The target was a spondin domain-containing protein from Marinobacter. Its binding site consisted mostly of loops rich in glycine, proline and aliphatic residues, bordered by a short helical stretch.

Target sequence: MFFRKKMLLLLPLAALLAGCDSDNGTLLSSAREYRYQVTITNLTAGQPLSPAAVVLHSPSWQAFTLGDSASVALEKLAEGGDNSDFITAADADSNVLSAASGLGVIVPGASEQITASASVSSGDEVLMTWASMPVNTNDGLAAIGGVDLSDLAVGESTMFLAISYDAGTEANTESADTVPGPAASGLAEGFNAVRDDVRDAVYIHTGVVTQDDGLSTSTLGGRQRWDNPIASVRVERLQ

Starting minibinder, 70 residues: EVTVRASSVYLERLDDGGLFLLVFIRDEQLGGVSPRAAIIPASYSEEEIEEVIQELVDAEKEKKERERAQ

This is the structural model for those sequences.
Amino acid sequence: MFFRKKMLLLLPLAALLAGCDSDNGTLLSSAREYRYQVTITNLTAGQPLSPAAVVLHSPSWQAFTLGDSASVALEKLAEGGDNSDFITAADADSNVLSAASGLGVIVPGASEQITASASVSSGDEVLMTWASMPVNTNDGLAAIGGVDLSDLAVGESTMFLAISYDAGTEANTESADTVPGPAASGLAEGFNAVRDDVRDAVYIHTGVVTQDDGLSTSTLGGRQRWDNPIASVRVERLQ
Amino acid sequence: EVTVRASSVYLERLDDGGLFLLVFIRDEQLGGVSPRAAIIPASYSEEEIEEVIQELVDAEKEKKERERAQ
Repeated sequence: MFFRKKMLLLLPLAALLAGCDSDNGTLLSSAREYRYQVTITNLTAGQPLSPAAVVLHSPSWQAFTLGDSASVALEKLAEGGDNSDFITAADADSNVLSAASGLGVIVPGASEQITASASVSSGDEVLMTWASMPVNTNDGLAAIGGVDLSDLAVGESTMFLAISYDAGTEANTESADTVPGPAASGLAEGFNAVRDDVRDAVYIHTGVVTQDDGLSTSTLGGRQRWDNPIASVRVERLQ
Repeated sequence: EVTVRASSVYLERLDDGGLFLLVFIRDEQLGGVSPRAAIIPASYSEEEIEEVIQELVDAEKEKKERERAQ
């Protein structure tokens, strides 16, 4: 009986303190970097696409909702291909994992690749949104909203077909006075002066295309018109 | 301190014989691109077009510098 009491006094504090330090590495190993190669192909005959915005995000974030007003940042993207405020706003949102811009205009029939990566906790979903402006439109938007990449394995690819939207814009006459330099004679009329909007809501742009049937012929004339899908977006998981 | 550059240039001939010049200008610190455009005479040389591009880039740089200074 007496030996039992002496042995209990040796264990209580030192053993418990030593055990608590072993958990640090496990929490750090639960998040991994996910890397995707996103390939955007312009499927139009005559509509250049502005530099892409690619956002990796949780299910709690969306770039827009059909029937609702576009954000000011999304309106700037749709009006002129200005994705700077869209990228900045996405980067500041806690539901966004990463936001990146493409470098160039994607001319008809061409493709551009963008690498997007994010640190993702185990069990968390990874969604992707892509947005671009068809350049020869007043407020057109080419987009894929919130496609789920969570089940894409390393080395696996999937492809999405993108449709076009009308983002809706409001008239704003004050911004035309802020564009200096030689482009002011063209810029005031070309990009920043046109903010008129018949509807203050995001809606599907005219065009009829099924994913399974590919591109249909449009009934409308003009070199800048298109049918949906306006683009294809291929995603390969690299890591 | 503001670092911007032209990331892409798009040029389109208009029906009236002018050129539509569209320049996407990347902010190297914040990311993203901002457009600037001009309608220029179709008679412009490559050198004249490059001068317009640089003026558009400089205008965007000045705008971003003003925004930082508030």

All structures and binding effects described here were computed, and however plausible, they remain predictions rather than measurements.

The starting binder met the target with three strands. On the first, S7, S8 and Y10 lay along target residues L103 to V105. On the second, F20, L22, F24 and R26 packed against the target's F191, V135, P51 and L103, among others. On the third, V33, S34 and P35 engaged the target's G80 to S84 segment. Each step mutated the current lead, meaning the best binder so far.

## Step 1: positions 18 and 30

The first mutations were G to R at position 18, a strand site with no lasting target contact, and L to R at position 30, where the loop leucine grazed target I87. The variant ranked higher and became the current lead. R18 made no stable contact, while R30 brushed the target's I87, T88 and D91. A positive charge near D91 may have helped, though neither mutation was tested alone.

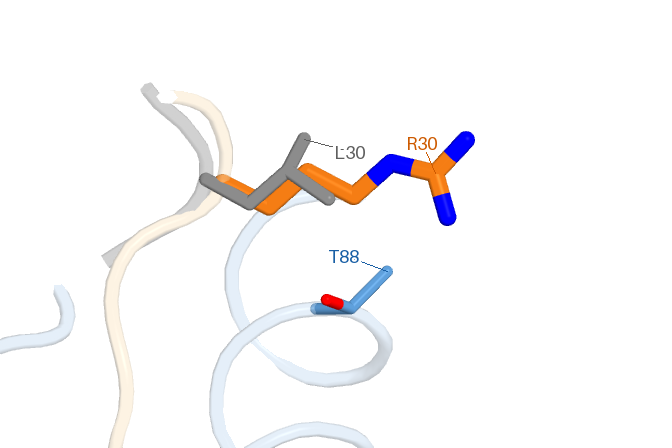
L to R at position 30 near target T88, with the old side chain gray, the new one orange and the target blue. In every panel, a dashed line is a polar contact in that particular model; the text follows the consensus of the predictions, so the two can differ.

## Step 2: positions 30 and 40

R to W at position 30 replaced the arginine skimming target I87, T88 and D91, while I to L at position 40 altered a residue outside the interface. Predicted binding was far worse, and both were discarded. The binder could not be placed reliably, so no contacts explained the loss.

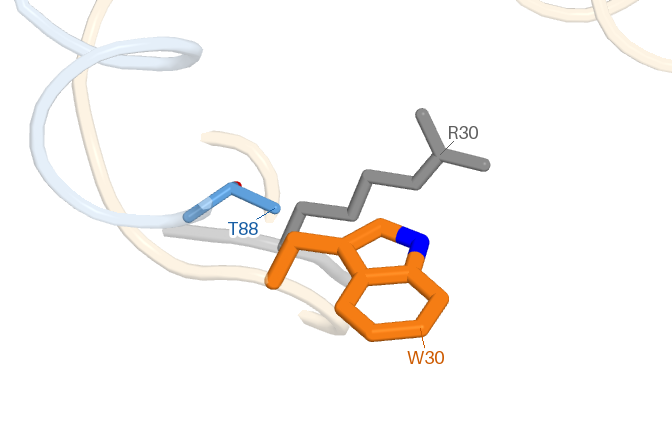
R to W at position 30, beside target T88.

## Step 3: positions 35 and 39

Next came P to A at position 35 and I to V at position 39. The proline had rested against target G81, D82 and F191, and the isoleucine just reached target G186. This pair ranked far lower and was dropped.

A35 packed against target D82 and formed a backbone hydrogen bond to it, and V39 met target L187. However, the binder shifted, and its first strand lost packing against target L103, G104 and V107. Those losses probably outweighed the local gains.

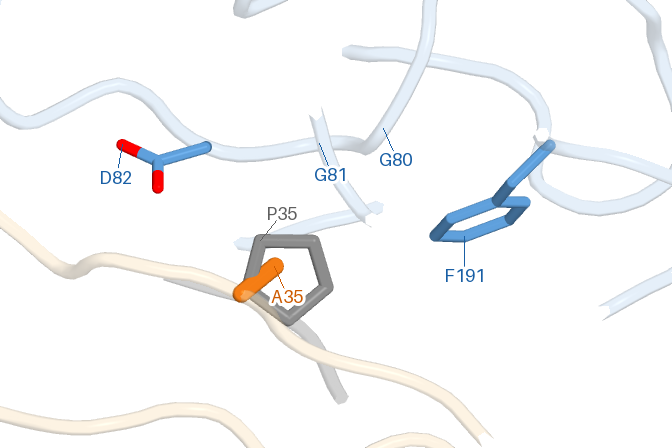
P to A at position 35, with target G80, G81, D82 and F191.

## Step 4: positions 32 and 38

This step combined G to T at position 32 with A to V at position 38. The glycine lightly touched target N83, S84, I87 and S101, while the alanine had no steady partner. The mutations were predicted to impair binding severely, and the lead stood. No dependable pose emerged. Branched side chains may have been hard to accommodate at one or both of these third-strand sites.

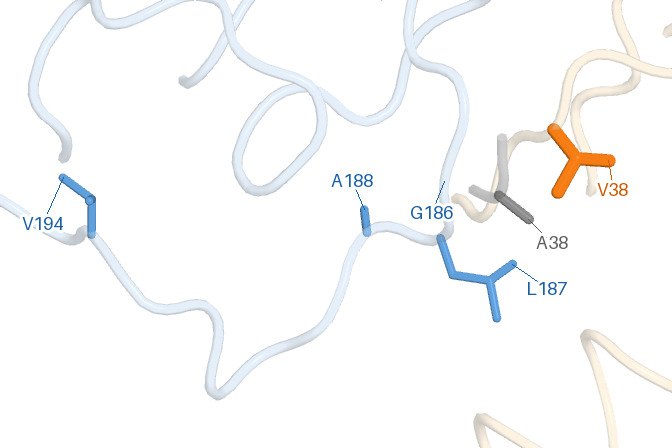
A to V at position 38, with target G186, L187, A188 and V194.

## Step 5: positions 10 and 39

Y to Q at position 10 replaced a ring lying against target P48, V105 and V107, and I to L at position 39 changed the residue grazing target G186. The design ranked far below the lead and was set aside. Its placement was uncertain, but polar glutamine would plausibly cover that nonpolar patch less well than an aromatic ring.

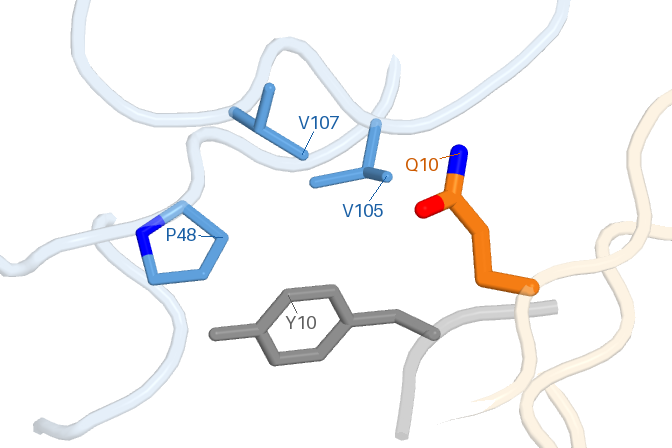
Y to Q at position 10, with target P48, V105 and V107.

## Step 6: positions 7 and 20

The mutations were S to L at position 7 and F to R at position 20. The serine had packed against target L103 and hydrogen-bonded to its backbone, and the phenylalanine had leaned on target F191. The variant was predicted to bind far worse and was not kept.

In a shifted pose, L7 still met target L103, and R20 lay against target G186. Binder K64 gained a hydrogen bond to target S84, but packing against target G81, G104 and V107 was lost elsewhere. Extra bulk at position 7 or the exchange of a ring for a charge at 20 could have displaced the binder.

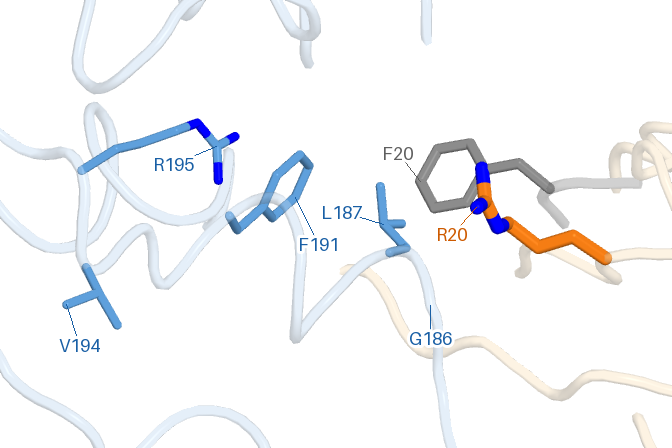
F to R at position 20, with target G186, L187 and F191.

## Step 7: positions 38 and 52

A to V at position 38 returned, now with V to M at position 52 in the binder's helix. Neither original residue had a persistent target contact. The result ranked lower, leaving the lead unchanged. The new residues also stayed off the target, yet binder S8 lost its hydrogen bond to the backbone of target L103, suggesting an indirect effect through the binder's own packing.

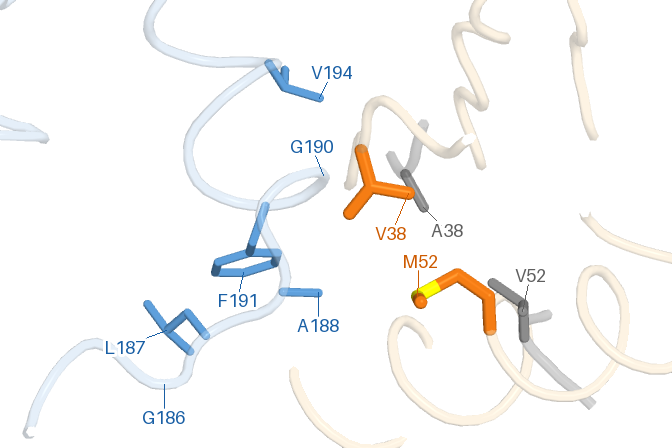
A to V at position 38 and V to M at position 52, with target L187, A188 and F191.

## Step 8: positions 32 and 37

G to L at position 32 was paired with A to L at position 37. The glycine had skimmed target N83, S84, I87 and S101, and the alanine target A188 and F191. Predicted binding fell sharply, so neither was retained. With no trustworthy pose, crowding by the larger side chains was only a possible explanation.

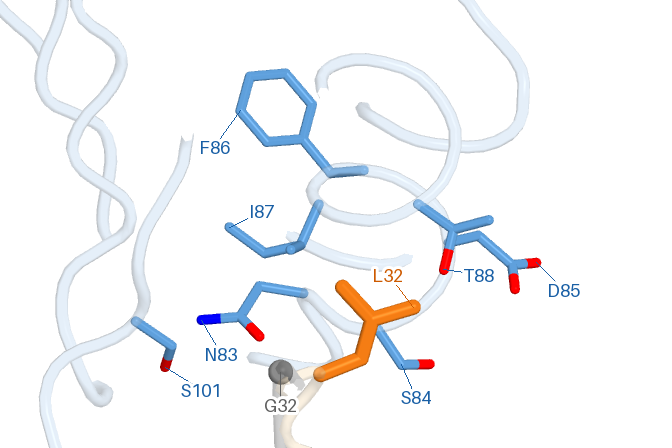
G to L at position 32, laid onto the earlier design's pose, with target N83, S84, I87 and S101.

## Step 9: positions 10 and 35

Y to F at position 10 altered the ring on target P48, V105 and V107, while P to Y at position 35 replaced the proline on target G81, D82 and F191. The design ranked far lower and was abandoned. It had no reliable pose. Since phenylalanine preserved the ring, the bulky tyrosine at 35 seemed the likelier cause, although the hydroxyl at 10 might also have mattered.

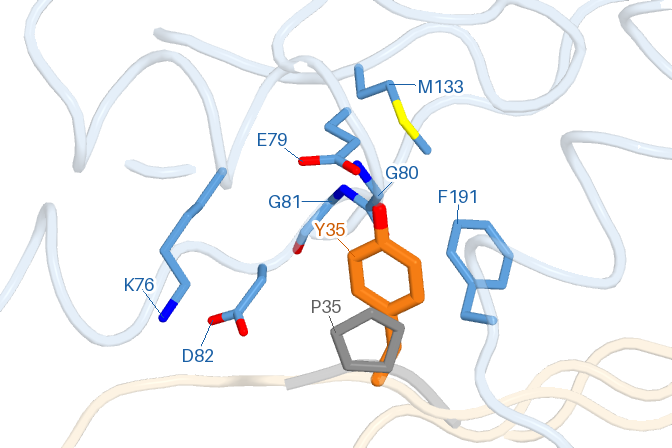
P to Y at position 35, laid onto the earlier design's pose, with target G80, G81, D82 and F191.

## Step 10: positions 7 and 26

This step made S to A at position 7 and R to Y at position 26. Both old residues packed against target L103, and the serine also hydrogen-bonded to its backbone. Together the mutations were predicted to improve binding, and this design became the current lead.

A7 and Y26 both packed against target L103, so the serine's hydrogen bond was dispensable in this combination. A methyl group and an aromatic ring may have given that leucine a more hydrophobic surround, but their contributions could not be separated.

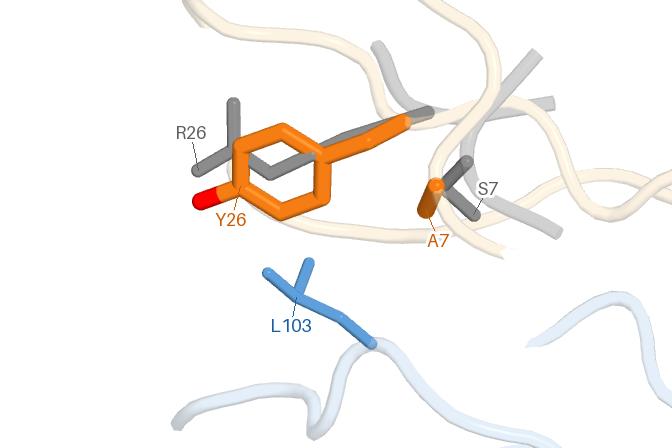
S to A at position 7 and R to Y at position 26, with target L103.

## Step 11: positions 24 and 33

F to I at position 24 came with V to S at position 33. The phenylalanine had covered target S50, P51, G81 and V105. The valine had touched target P51 and made backbone hydrogen bonds with target N83 and S84. The ranking was about the same, and the lead was retained.

The binder moved, bringing I24 against target P51, L103, G104 and V105. S33 kept the links to target P51 and N83 and added hydrogen bonds to target S101 and G102. Hydrogen bonds to target S84 and V105 disappeared, and binder E60 and K63 approached like charges on the target, D82 and K76. Gains and losses apparently cancelled.

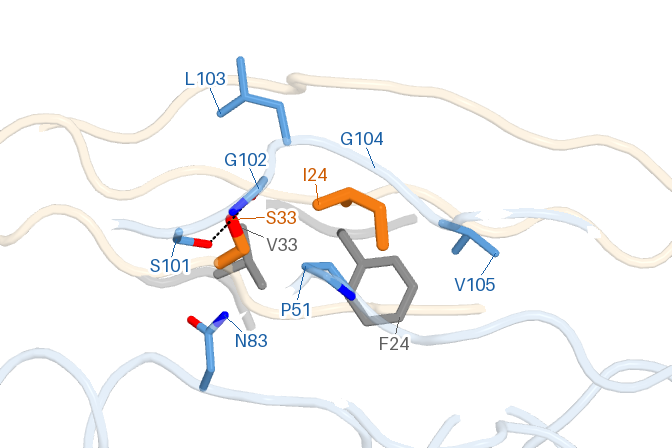
F to I at position 24 and V to S at position 33, with target P51, N83, S101 and V105.

## Step 12: positions 32 and 33

G to A at position 32 changed the glycine bordering target N83, S84, I87 and S101. V to L at position 33 lengthened its neighbour, which sat on target P51 and paired with the target backbone. The variant was predicted to bind much worse and was rejected. No convincing pose was found. Even these small additions may have disturbed the close backbone pairing.

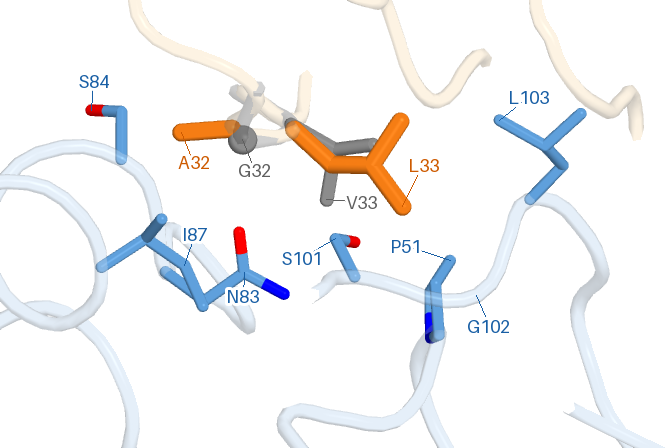
G to A at position 32 and V to L at position 33, laid onto the earlier design's pose, with target P51, N83 and S84.

## Step 13: positions 30 and 32

R to E at position 30 reversed the charge beside target I87, T88 and D91, and G to S at position 32 added a side chain near target N83, S84, I87 and S101. This design ranked lower and was not carried forward.

E30 touched the same residues lightly, along with target S84. S32 packed against target N83, S84 and I87, and binder G31 gained a backbone hydrogen bond with target S101. Repulsion may have offset these gains, with E30 near target D91 and binder K63 near target K76. Losing glycine's backbone freedom could also have contributed.

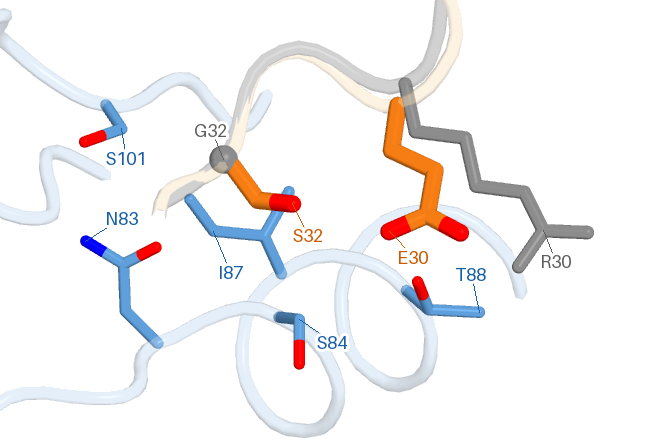
R to E at position 30 and G to S at position 32, with the old binder laid onto the new pose beside target N83, S84, I87 and T88.

## Step 14: positions 35 and 61

P to A at position 35 was tried with K to L at position 61. In this lead the proline rested on target G80 and D82, while the helical lysine had no regular target contact. The pair was predicted to impair binding and was dropped. A35 only grazed target G80 to D82, L61 stayed off the interface, and binder K63 neared target K76. As in step 3, proline's shape or rigidity may have been missed.

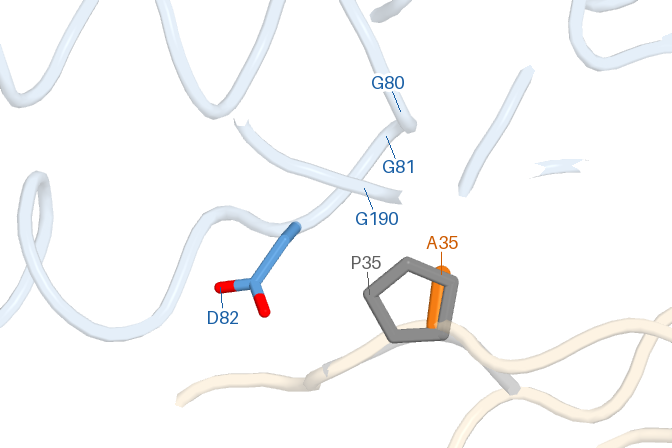
P to A at position 35, with target G80, G81, D82 and G190.

## Step 15: positions 9 and 32

V to P at position 9, a strand residue without a steady target contact, accompanied G to T at position 32, beside target N83, S84, I87 and S101. The variant ranked far lower, and the lead held. Its pose was unresolved. Proline lacks the backbone NH used in strand pairing and may have distorted the fold, while threonine at 32 had already featured in a large loss.

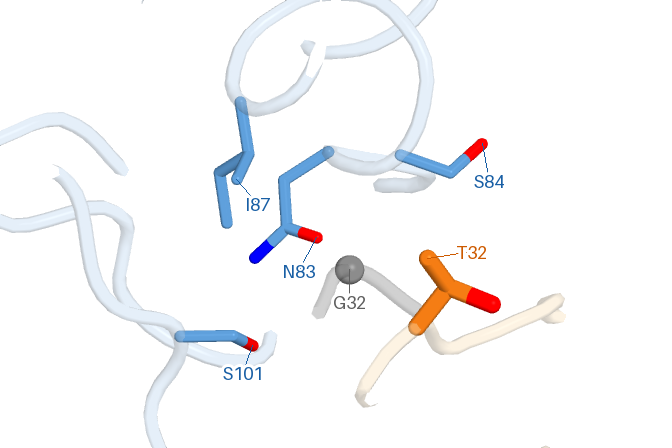
G to T at position 32, with target N83, S84, I87 and S101.

## The resulting design and its lessons

The best design was the lead from step 10, which ranked far higher than the start. It carried S to A at position 7, G to R at position 18, R to Y at position 26 and L to R at position 30.

Final sequence: EVTVRAASVYLERLDDGRLFLLVFIYDEQRGGVSPRAAIIPASYSEEEIEEVIQELVDAEKEKKERERAQ

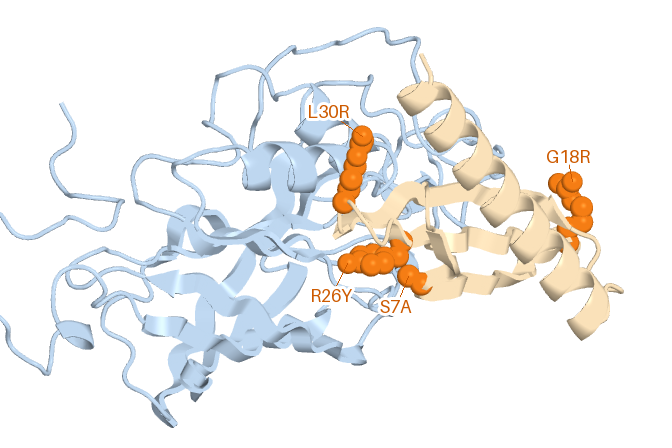
The final complex, with the target pale blue, the binder pale orange and side chains that differ from the start as orange spheres.

The predictions favored nonpolar cover for the target's loops: a small A7 and aromatic Y26 on target L103, a Y10 ring on target P48, V105 and V107, and hydrophobic F20 and L22 on target P182, G186 and V135. Binder F24 and V33 covered target P51, although isoleucine and serine together ranked similarly. Hydrogen bonds tied binder S8 to the target backbone at L103 and V105, and binder V33 and S34 to target D82 through S84.

They also favored glycine at binder position 32, proline at 35 and arginine at 30, near target D91. Because mutations came in pairs, each preference remained an inference. The changes to avoid were any tested replacement of G32 or P35, added bulk along the third strand, proline in the first strand, and polar substitutes for the rings at 10 and 20.